# Reading a nanobody interface, swap by swap

Our target is a cupin type-2 domain-containing protein from an unclassified member of the Lachnospiraceae, and our sequence may cover just one domain of it. The site lies mostly on strands and loops, where charged side chains mix with greasy ones.

Here is the target: MKLQLKERVAHELFQGKGDALICDIASSDMMHSKNRCFITIRLRQGASLGVHRHEKKSEIYFIMQGRGLYTDNGEEYEIKAGEAVICLDGDEHGILNQEKEELIFIALVINS

And here is our starting binder, a nanobody of 124 residues: QVQLQESGGGLVQAGGSLRLSCATSTHILDSYDMAWFRQAPGKEREFVAVLEGVYRNTDYANSVKNRFTISRDNAKNTVYLQMNSLKPEDTAVYYCAAAQNASDPEDPRNYDNWGQGTQVTVSS

In silico complex, binder last:
């Protein structure tokens, strides 16, 4: 079955800057077991997801396009297309696009 | 500043149903976690239900699971709590709450925007 993807906008997500443009890859009723969220996120230049903490869940980003400044429990480093990062249960993370090229990544949230 | 306004409370017989509404002042339902809490006289405010903004998941307190349903209408900037099979122990003031990031959605301390509350009274 081909999924019908629709983009939505989240403003200042996690007290971040600008807009996060989100596509739900699968609806919550299509996911089973520990899978909580499966989306794509698109950030234009200057947009960010603010630093936020996860409780009773973990989150993986897989970078599809561009590069971002990733915050990992207070440590900042660059991630780029083809790379992945994980925020474990009890940890915090955020991501900022400083580049003109849009930053596009998959986010997968898994219950602990 | 986000403003929240509850409505739909009232008096109902045990076994009956009510639908609560929470109108938001701005378009926040895609980014804010929206929750219902309730407070009975002499008790602490307790978690009822949450609808996550970004992740679009819902969770319920065990005491209301399978009886209550949280939902939203983005076009109306409104969150709903459908309450079925009501019991006298559901009697409380029901509060709508919103947070940009509720790391523990069941903890009322994670919410910084609250409505005024609406009274629900379930008679036996």
């Amino acid at each position: 079955m081909k999924l019908q993807l629709k983009e939505r906008v989240a403003h200042e997500l996690f007290q971040g800057k600008g807009d996060a443009l989100i596509c739900d890859i699968a609806s919550s009723d299509m996911m089973h077991s520990k899978n909580r969220c499966f989306i794509t996120i698109r950030l234009r230049q200057g947009a960010s997801l603010g630093v936020h903490r996860h409780e009773k869940k973990s989150e993986i980003y897989f970078i599809m396009q561009g590069r971002g400044l990733y915050t990992d429990n207070g440590e900042e480093y660059e991630i780029k297309a083809g790379e992945a990062v994980i925020c474990l249960d009890g940890d915090e993370h955020g991501i900022l696009n400083q580049e003109k090229e849009e930053l596009i990544f998959i986010a997968l949230v898994i219950n602990s | 500043q986000v403003q929240l306004q509850e409505s739909g409370g009232g008096l109902v017989q045990a076994g009956g149903s009510l639908r609560l509404s929470c109108a938001t002042s701005t378009h926040i339902l895609d980014s804010y976690d929206m929750a219902w809490f309730r407070q009975a006289p002499g008790k602490e405010r307790e978690f009822v239900a949450v609808l996550e903004g970004v992740y679009r998941n819902t969770d319920y307190a065990n005491s209301v699971k399978n009886r209550f349903t949280i939902s939203r209408d983005n076009a109306k900037n409104t969150v709903y709590l459908q309450m079925n099979s009501l019991k006298p122990e559901d009697t409380a003031v029901y509060y709508c709450a919103a947070a940009q990031n509720a790391s523990d959605p069941e903890d009322p301390r994670n919410y910084d925007n609250w409505g005024q509350g609406t009274q629900v009274t379930v008679s036996s």

Numbering runs sequentially along each chain, with no antibody scheme. Every structure and binding effect we discuss comes from a prediction model, so take them as plausible guesses, not measurements. In each round, a script makes swaps in the best binder so far, which we call the reference.

## Round 1: Ser31Ile and Ser103Tyr

We begin with Ser31Ile in CDR1 and Ser103Tyr in CDR3, where the serines rest against target Ala10 and Arg53, respectively. In our computational screen, the pair is predicted to weaken binding. No reliable placement emerges. Added bulk may be the trouble, but we cannot say at which position, and we keep the starting design.

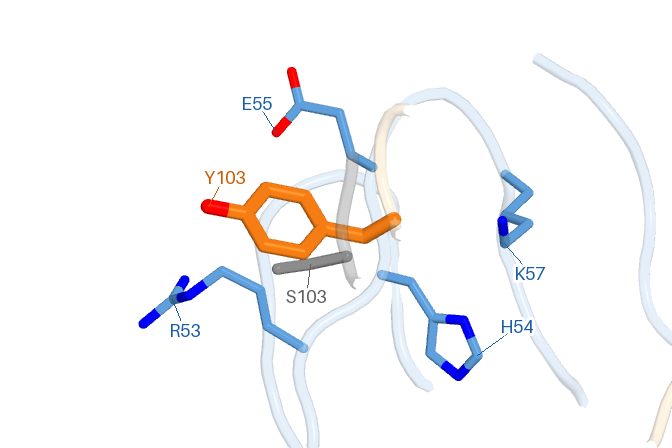
Ser103Tyr near target Arg53 and Glu55, with the old side chain gray, the new one orange and target residues blue. Each close-up shows one of several predicted models, with close polar atoms joined by dashes; some don't hold up in repeat predictions, and the text doesn't count them.

## Round 2: Asn57Ser and Asn101Tyr

In CDR2, Asn57 lies against target Arg36 and hydrogen-bonds to its backbone. In CDR3, Asn101 touches target Phe14 and His52. The model suggests that Asn57Ser with Asn101Tyr leaves affinity higher than before.

Ser57 keeps the packing but loses the bond. Tyr101 keeps both neighbors and adds a hydrogen bond to the backbone of target Arg53. Elsewhere, binder Tyr55 reaches target Ile39 and binder Glu106 pairs with target Lys56, while binder Gln100 stops packing on target Gln15. A ring among rings plausibly helps, though the swaps share the credit. Both enter the reference.

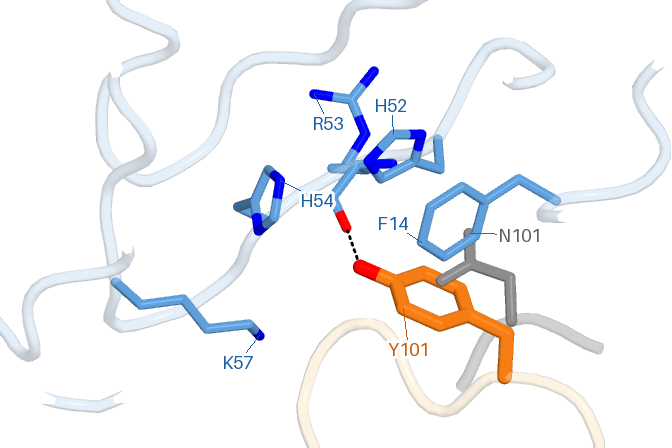
Asn101Tyr beside target Phe14, His52 and Arg53.

## Round 3: Tyr55Lys and Tyr101Trp

Tyr55, in CDR2, sits against target Phe14, Cys37, Ile39 and Val109 and hydrogen-bonds to target Glu59. Tyr101 lies against target Phe14 and His52. With Tyr55Lys and Tyr101Trp, predicted affinity drops sharply, and the model cannot place the binder confidently. A charge among greasy residues could be costly, as could the larger ring. We keep neither.

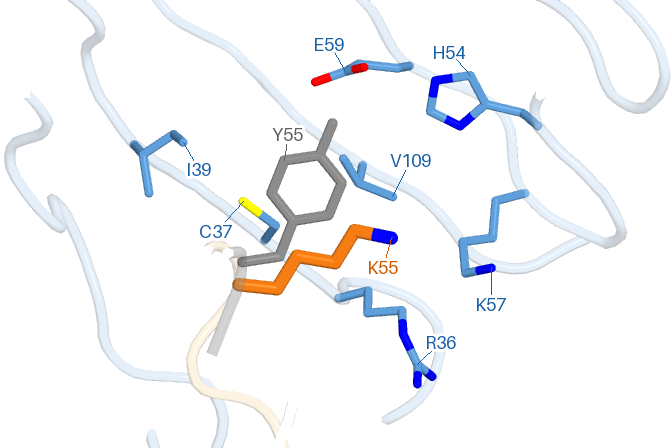
Tyr55Lys near target Cys37, Ile39 and Glu59.

## Round 4: Tyr55Arg and Ala102Ser

Tyr55Arg replaces that same tyrosine, and Ala102Ser changes a CDR3 residue that only grazes target Lys57. In terms of predicted binding, this is a big step backward, again with no dependable pose. Both this round and the previous one put a positive charge into the greasy patch, so I suspect the charge, though neither isolates it. The reference stands.

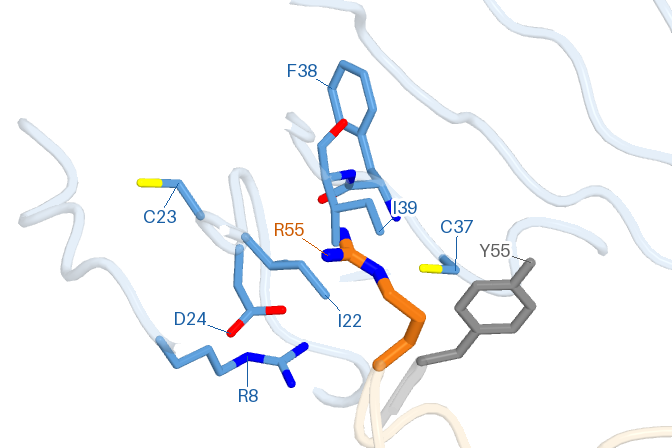
Tyr55Arg in an overlay of the two designs, near target Ile22, Asp24 and Cys37.

## Round 5: Tyr55Met

Now Tyr55Met, on its own, replaces the ring in that patch and its bond to target Glu59. Introducing it leaves predicted affinity about unchanged. Methionine still nestles against target Phe14 and Cys37, but gives up the other contacts. Apparently a flexible, nonpolar chain can do the job without a hydroxyl. With no clear gain, Tyr55 stays.

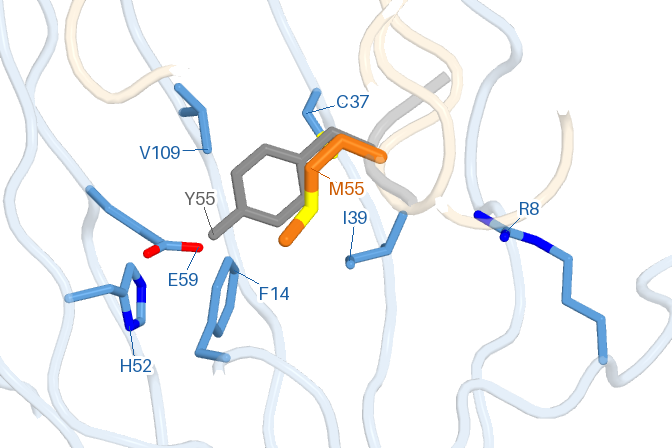
Tyr55Met among target Phe14, Cys37, Ile39 and Glu59.

## Round 6: Glu52Tyr

Glu52, in CDR2, forms a salt bridge with target Arg36. Our screen predicts that Glu52Tyr weakens binding greatly, and it finds no convincing arrangement for the complex. Tyrosine is bulkier and cannot supply the negative charge, so that bridge probably matters. We keep Glu52.

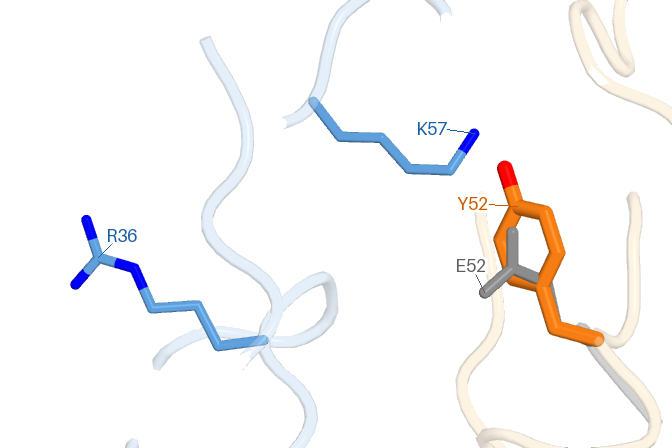
Glu52Tyr near target Arg36 and Lys57.

## Round 7: Pro105Val

Pro105, in CDR3, merely brushes target Arg36 and Lys57. The model suggests that Pro105Val raises affinity. Valine makes only a glancing contact with target Arg36, so the contacts do not explain the gain. Perhaps the loop settles better without proline's constraint on the backbone. Val105 joins the reference.

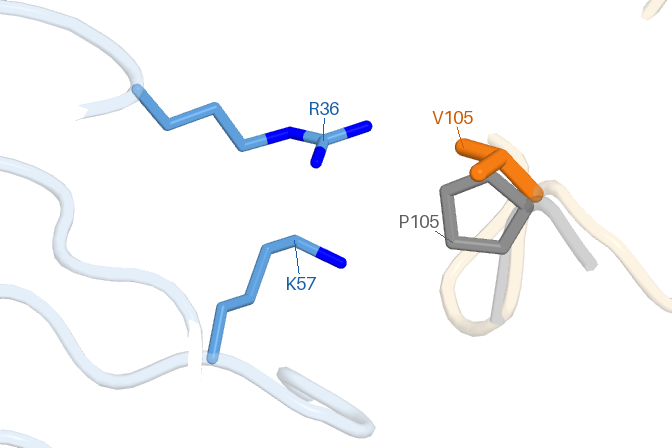
Pro105Val near target Arg36 and Lys57.

## Round 8: Arg56Thr and Ser103Gly

Arg56, in CDR2, lies against target Arg8 despite their like charges. Ser103 now touches target Arg53 and hydrogen-bonds to target Glu55 and Lys57. With Arg56Thr and Ser103Gly, predicted affinity falls steeply.

Thr56 hardly reaches the target, and Gly103 retains only its backbone bond to target Lys57. New polar contacts appear elsewhere, but binder Tyr55 loses target Phe14 and Ile39, and binder Glu106 loses its salt bridge. Trimming both side chains may loosen both loops. We keep neither swap.

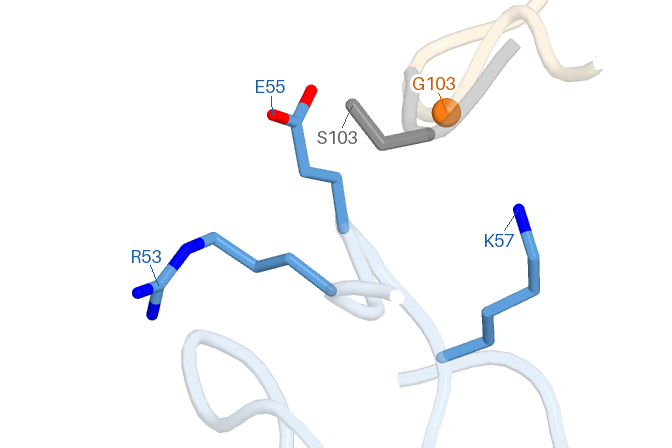
Ser103Gly beside target Arg53, Glu55 and Lys57.

## Round 9: Arg56Pro and Ser57Pro

Arg56Pro and Ser57Pro replace neighbors that rest on target Arg8 and Arg36, respectively. For predicted binding, this is a major setback, with no trustworthy pose. Consecutive prolines restrict the backbone and remove its hydrogen-bond donors, which could distort CDR2. The reference is unchanged.

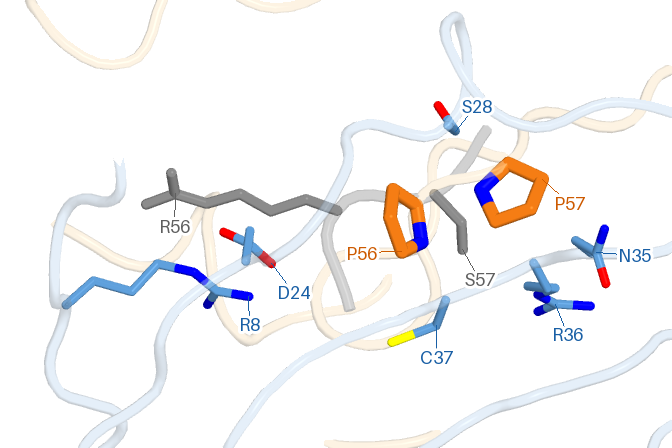
Arg56Pro and Ser57Pro near target Arg8, Asp24 and Arg36.

## Round 10: Tyr101His and Asp104Gln

Tyr101 touches target Phe14, His52 and Arg53. Asp104, also in CDR3, sits near the like charge of target Glu55 and forms a salt bridge with target Lys56. Introducing Tyr101His and Asp104Gln decreases predicted affinity.

His101 keeps the bond to the target Arg53 backbone but no longer packs on that residue. Gln104 touches only target Glu55, and binder Glu106 lets go of target Lys56 too. Leaving that lysine unpaired may contribute, as may the smaller ring. Both swaps are dropped.

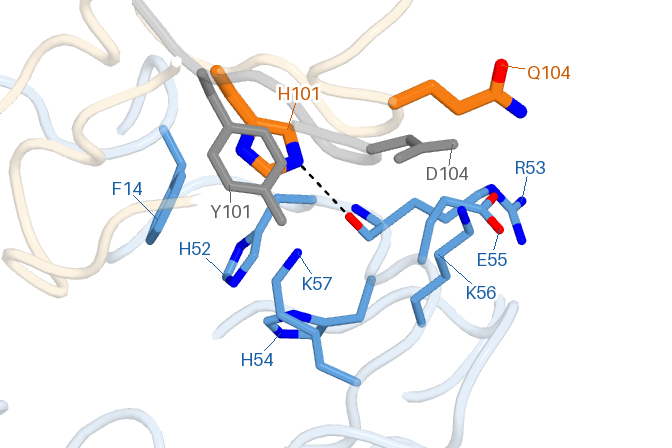
Tyr101His and Asp104Gln near target Phe14, His52, Glu55 and Lys56.

## Round 11: Val54Ile

Val54, in CDR2, leans on target Leu13 and bonds through its backbone to target Arg8. In our screen, Val54Ile is predicted to leave binding essentially unchanged. Isoleucine makes the same contacts, so its extra carbon seems tolerated but unrewarded. Valine stays.

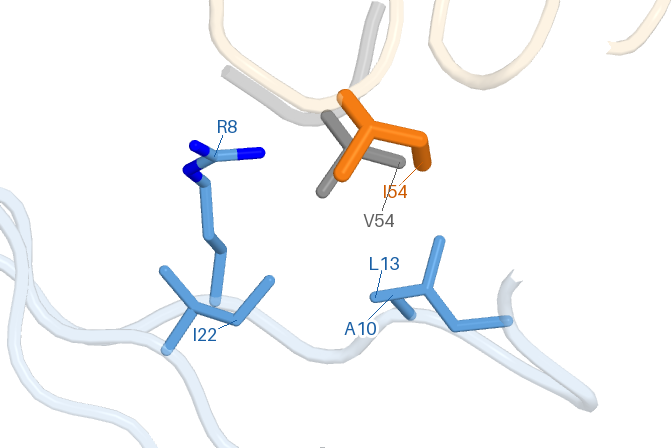
Val54Ile beside target Arg8, Ala10 and Leu13.

## Round 12: Tyr101Gln

Tyr101Gln, alone, replaces the ring lying against target Phe14, His52 and Arg53. The model suggests that affinity ends up lower than before. Glutamine still reaches the first two, but loses both the packing and the backbone bond at target Arg53. This gives us direct support for Tyr101, whose ring probably suits these flat neighbors while bridging to the arginine. We retain it.

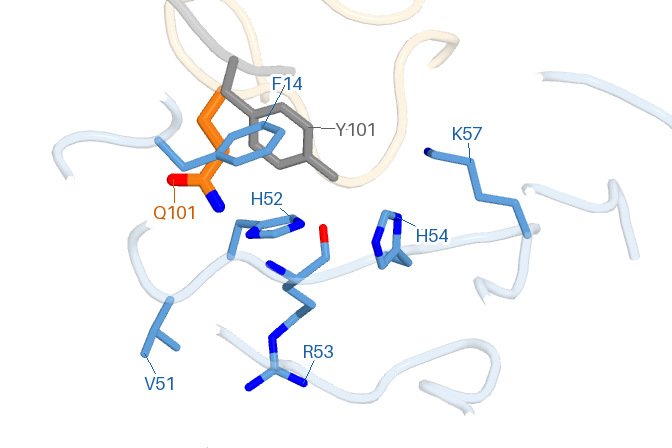
Tyr101Gln beside target Phe14, His52 and Arg53.

## Round 13: Ser57Arg

Ser57 rests against target Arg36. The Ser57Arg variant's predicted affinity decreases sharply. The new arginine finds a hydrogen bond to the backbone of target Asn35, but it also brings positive charge right up to target Arg36. Repulsion likely outweighs the bond, and we keep the serine.

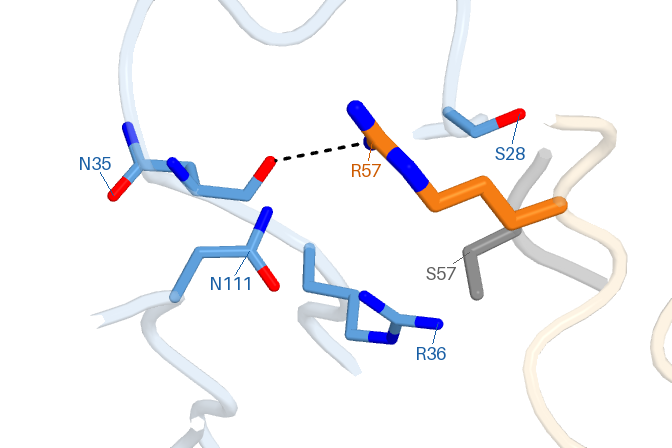
Ser57Arg near target Asn35 and Arg36.

## Round 14: Tyr55Trp and Arg56Glu

Tyr55 occupies the patch at target Phe14, Cys37 and Ile39, while Arg56 lies on target Arg8. In predicted binding, Tyr55Trp with Arg56Glu is a long step back from the reference.

The binder adopts another pose, with Trp55 against target Asp24, Ala26, Ser27 and Met30. Glu56 finds no lasting partner, so the charge pair you might expect with target Arg8 never forms. An oversized ring or the lost arginine could be responsible. Neither swap survives.

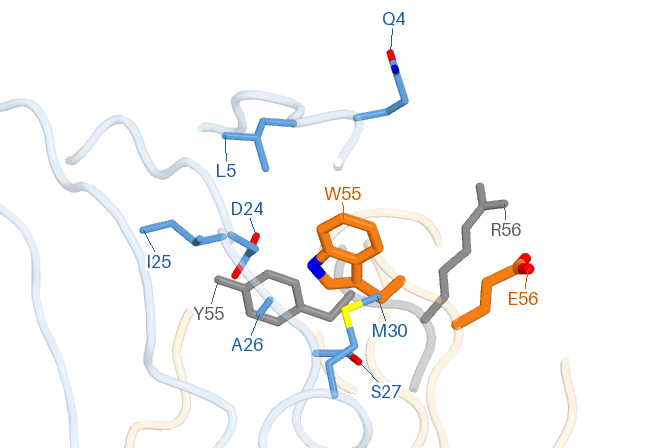
Tyr55Trp and Arg56Glu in an overlay of the two designs, near target Asp24, Ala26, Ser27 and Met30.

## Round 15: Tyr55Thr and Ser103Phe

Tyr55Thr shortens the side chain in the greasy patch, and Ser103Phe replaces the serine bonded to target Glu55 and Lys57. Introducing them greatly reduces predicted affinity.

Again the pose changes. Thr55 ends up at target Ser27, while Phe103 settles against target Phe14, His52, His54 and Val109. Perhaps threonine is too short to hold the patch and the new ring takes over part of it. We discard both.

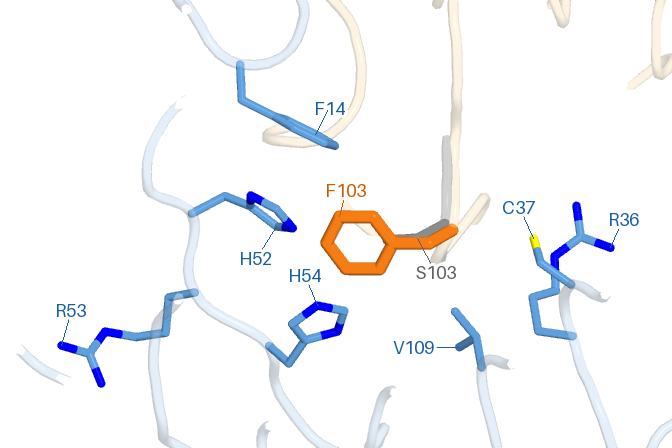
Ser103Phe in an overlay of the two designs, near target Phe14, His52, His54 and Val109.

## Round 16: Asp59Thr

Asp59, in CDR2, also forms a salt bridge with target Arg36. Our screen predicts little change in binding from Asp59Thr. Threonine scarcely meets the arginine, binder Ser57 gains a bond to that residue's backbone, and binder Glu106 loses its bridge to target Lys56. The Asp59 bridge looks dispensable, perhaps because binder Glu52 remains. Still, we keep the reference.

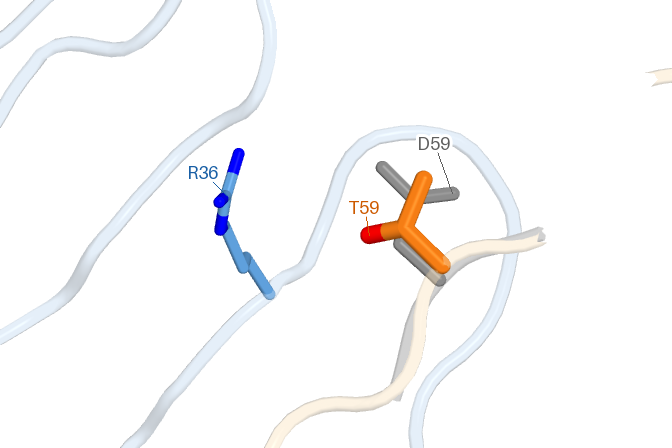
Asp59Thr beside target Arg36.

## Round 17: Glu52Lys

Glu52Lys reverses the charge of the glutamate paired with target Arg36. The model suggests that affinity is left far lower, and it offers no credible pose. Tyrosine and lysine both remove the negative charge, and lysine probably adds repulsion. Glu52 remains.

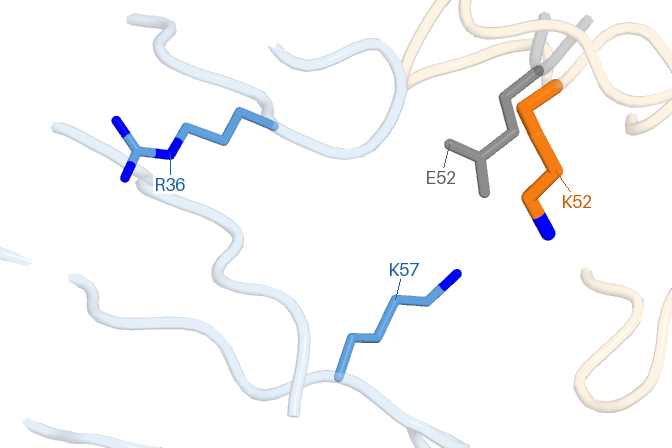
Glu52Lys near target Arg36 and Lys57.

## Round 18: Tyr55Met and Ser57Tyr

Tyr55Met returns to the greasy patch, this time with Ser57Tyr at the position resting on target Arg36. The variant's predicted affinity increases.

Met55 touches target Phe14 and Cys37, while Tyr57 lies against target Arg36 and hydrogen-bonds to target Asn111. Binder Tyr101 gains a bond to target Lys57, and binder Asp59 loses its salt bridge. Methionine alone was neutral in an earlier reference, so Tyr57 is the likelier contributor, and an uncharged ring generally suits an arginine neighbor. Both swaps enter the reference.

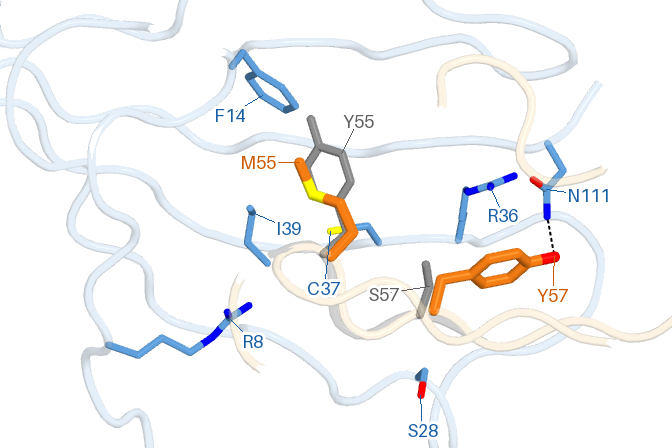
Tyr55Met and Ser57Tyr near target Phe14, Arg36, Cys37 and Asn111.

## Round 19: Asn110Lys

Asn110, in CDR3, has no consistent contact with the target. For predicted binding, Asn110Lys is neither a gain nor a loss. Lysine does form a salt bridge with target Glu55, but the attraction may only repay the cost of shedding water and fixing a flexible chain. We keep asparagine.

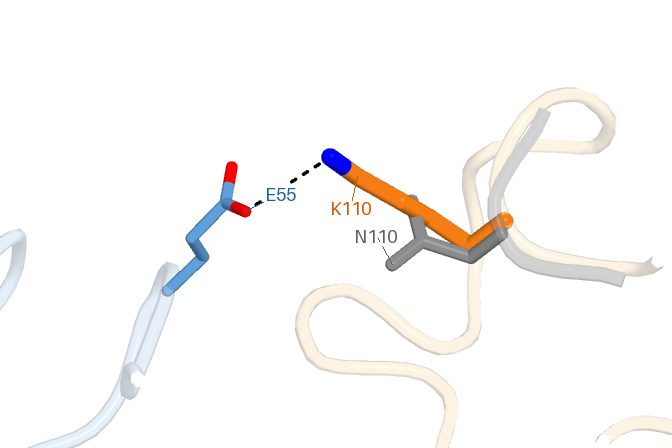
Asn110Lys beside target Glu55.

## What this target wants

Our best design comes from round 18 and carries Tyr55Met, Asn57Tyr, Asn101Tyr and Pro105Val relative to the start. It is predicted to bind far better than the starting nanobody, though confidence in its interface is only moderate.

Here is its sequence: QVQLQESGGGLVQAGGSLRLSCATSTHILDSYDMAWFRQAPGKEREFVAVLEGVMRYTDYANSVKNRFTISRDNAKNTVYLQMNSLKPEDTAVYYCAAAQYASDVEDPRNYDNWGQGTQVTVSS

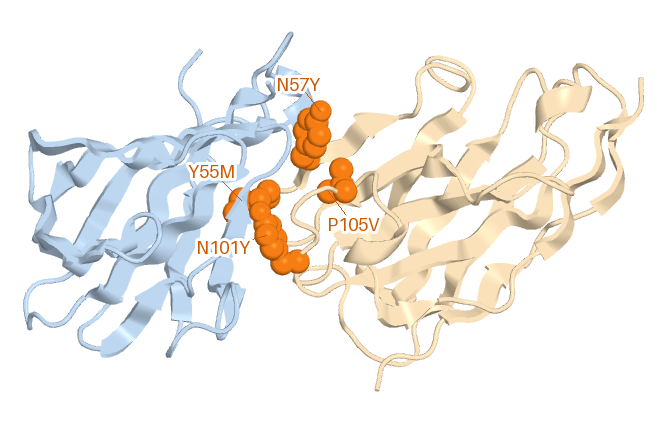
The final complex, with the target pale blue, the binder pale orange and side chains that differ from the start as orange spheres.

In the binder's CDR2, the predictions favor Glu52 and Tyr57 around target Arg36, while Asp59 is optional. They favor an uncharged side chain at position 55, methionine or tyrosine, against target Phe14 and Cys37. Valine or isoleucine serves at position 54, beside target Leu13.

In CDR3, they favor Tyr101 against target Phe14, His52 and Arg53, and valine over proline at 105. Binder Ser103 bonds to target Glu55 and Lys57, and binder Asp104 and Glu106 pair with target Lys56. Ser103 and Asp104 seem worth keeping, as does Arg56 in CDR2, though we only see them changed in pairs and never test Glu106.

Above all, the predictions argue against losing the acid at binder position 52 or placing positive charge beside target Arg36. Less certainly, because the swaps come in pairs, they warn against positive charge, tryptophan or threonine at 55, prolines at 56 and 57, and a bulky ring at 103.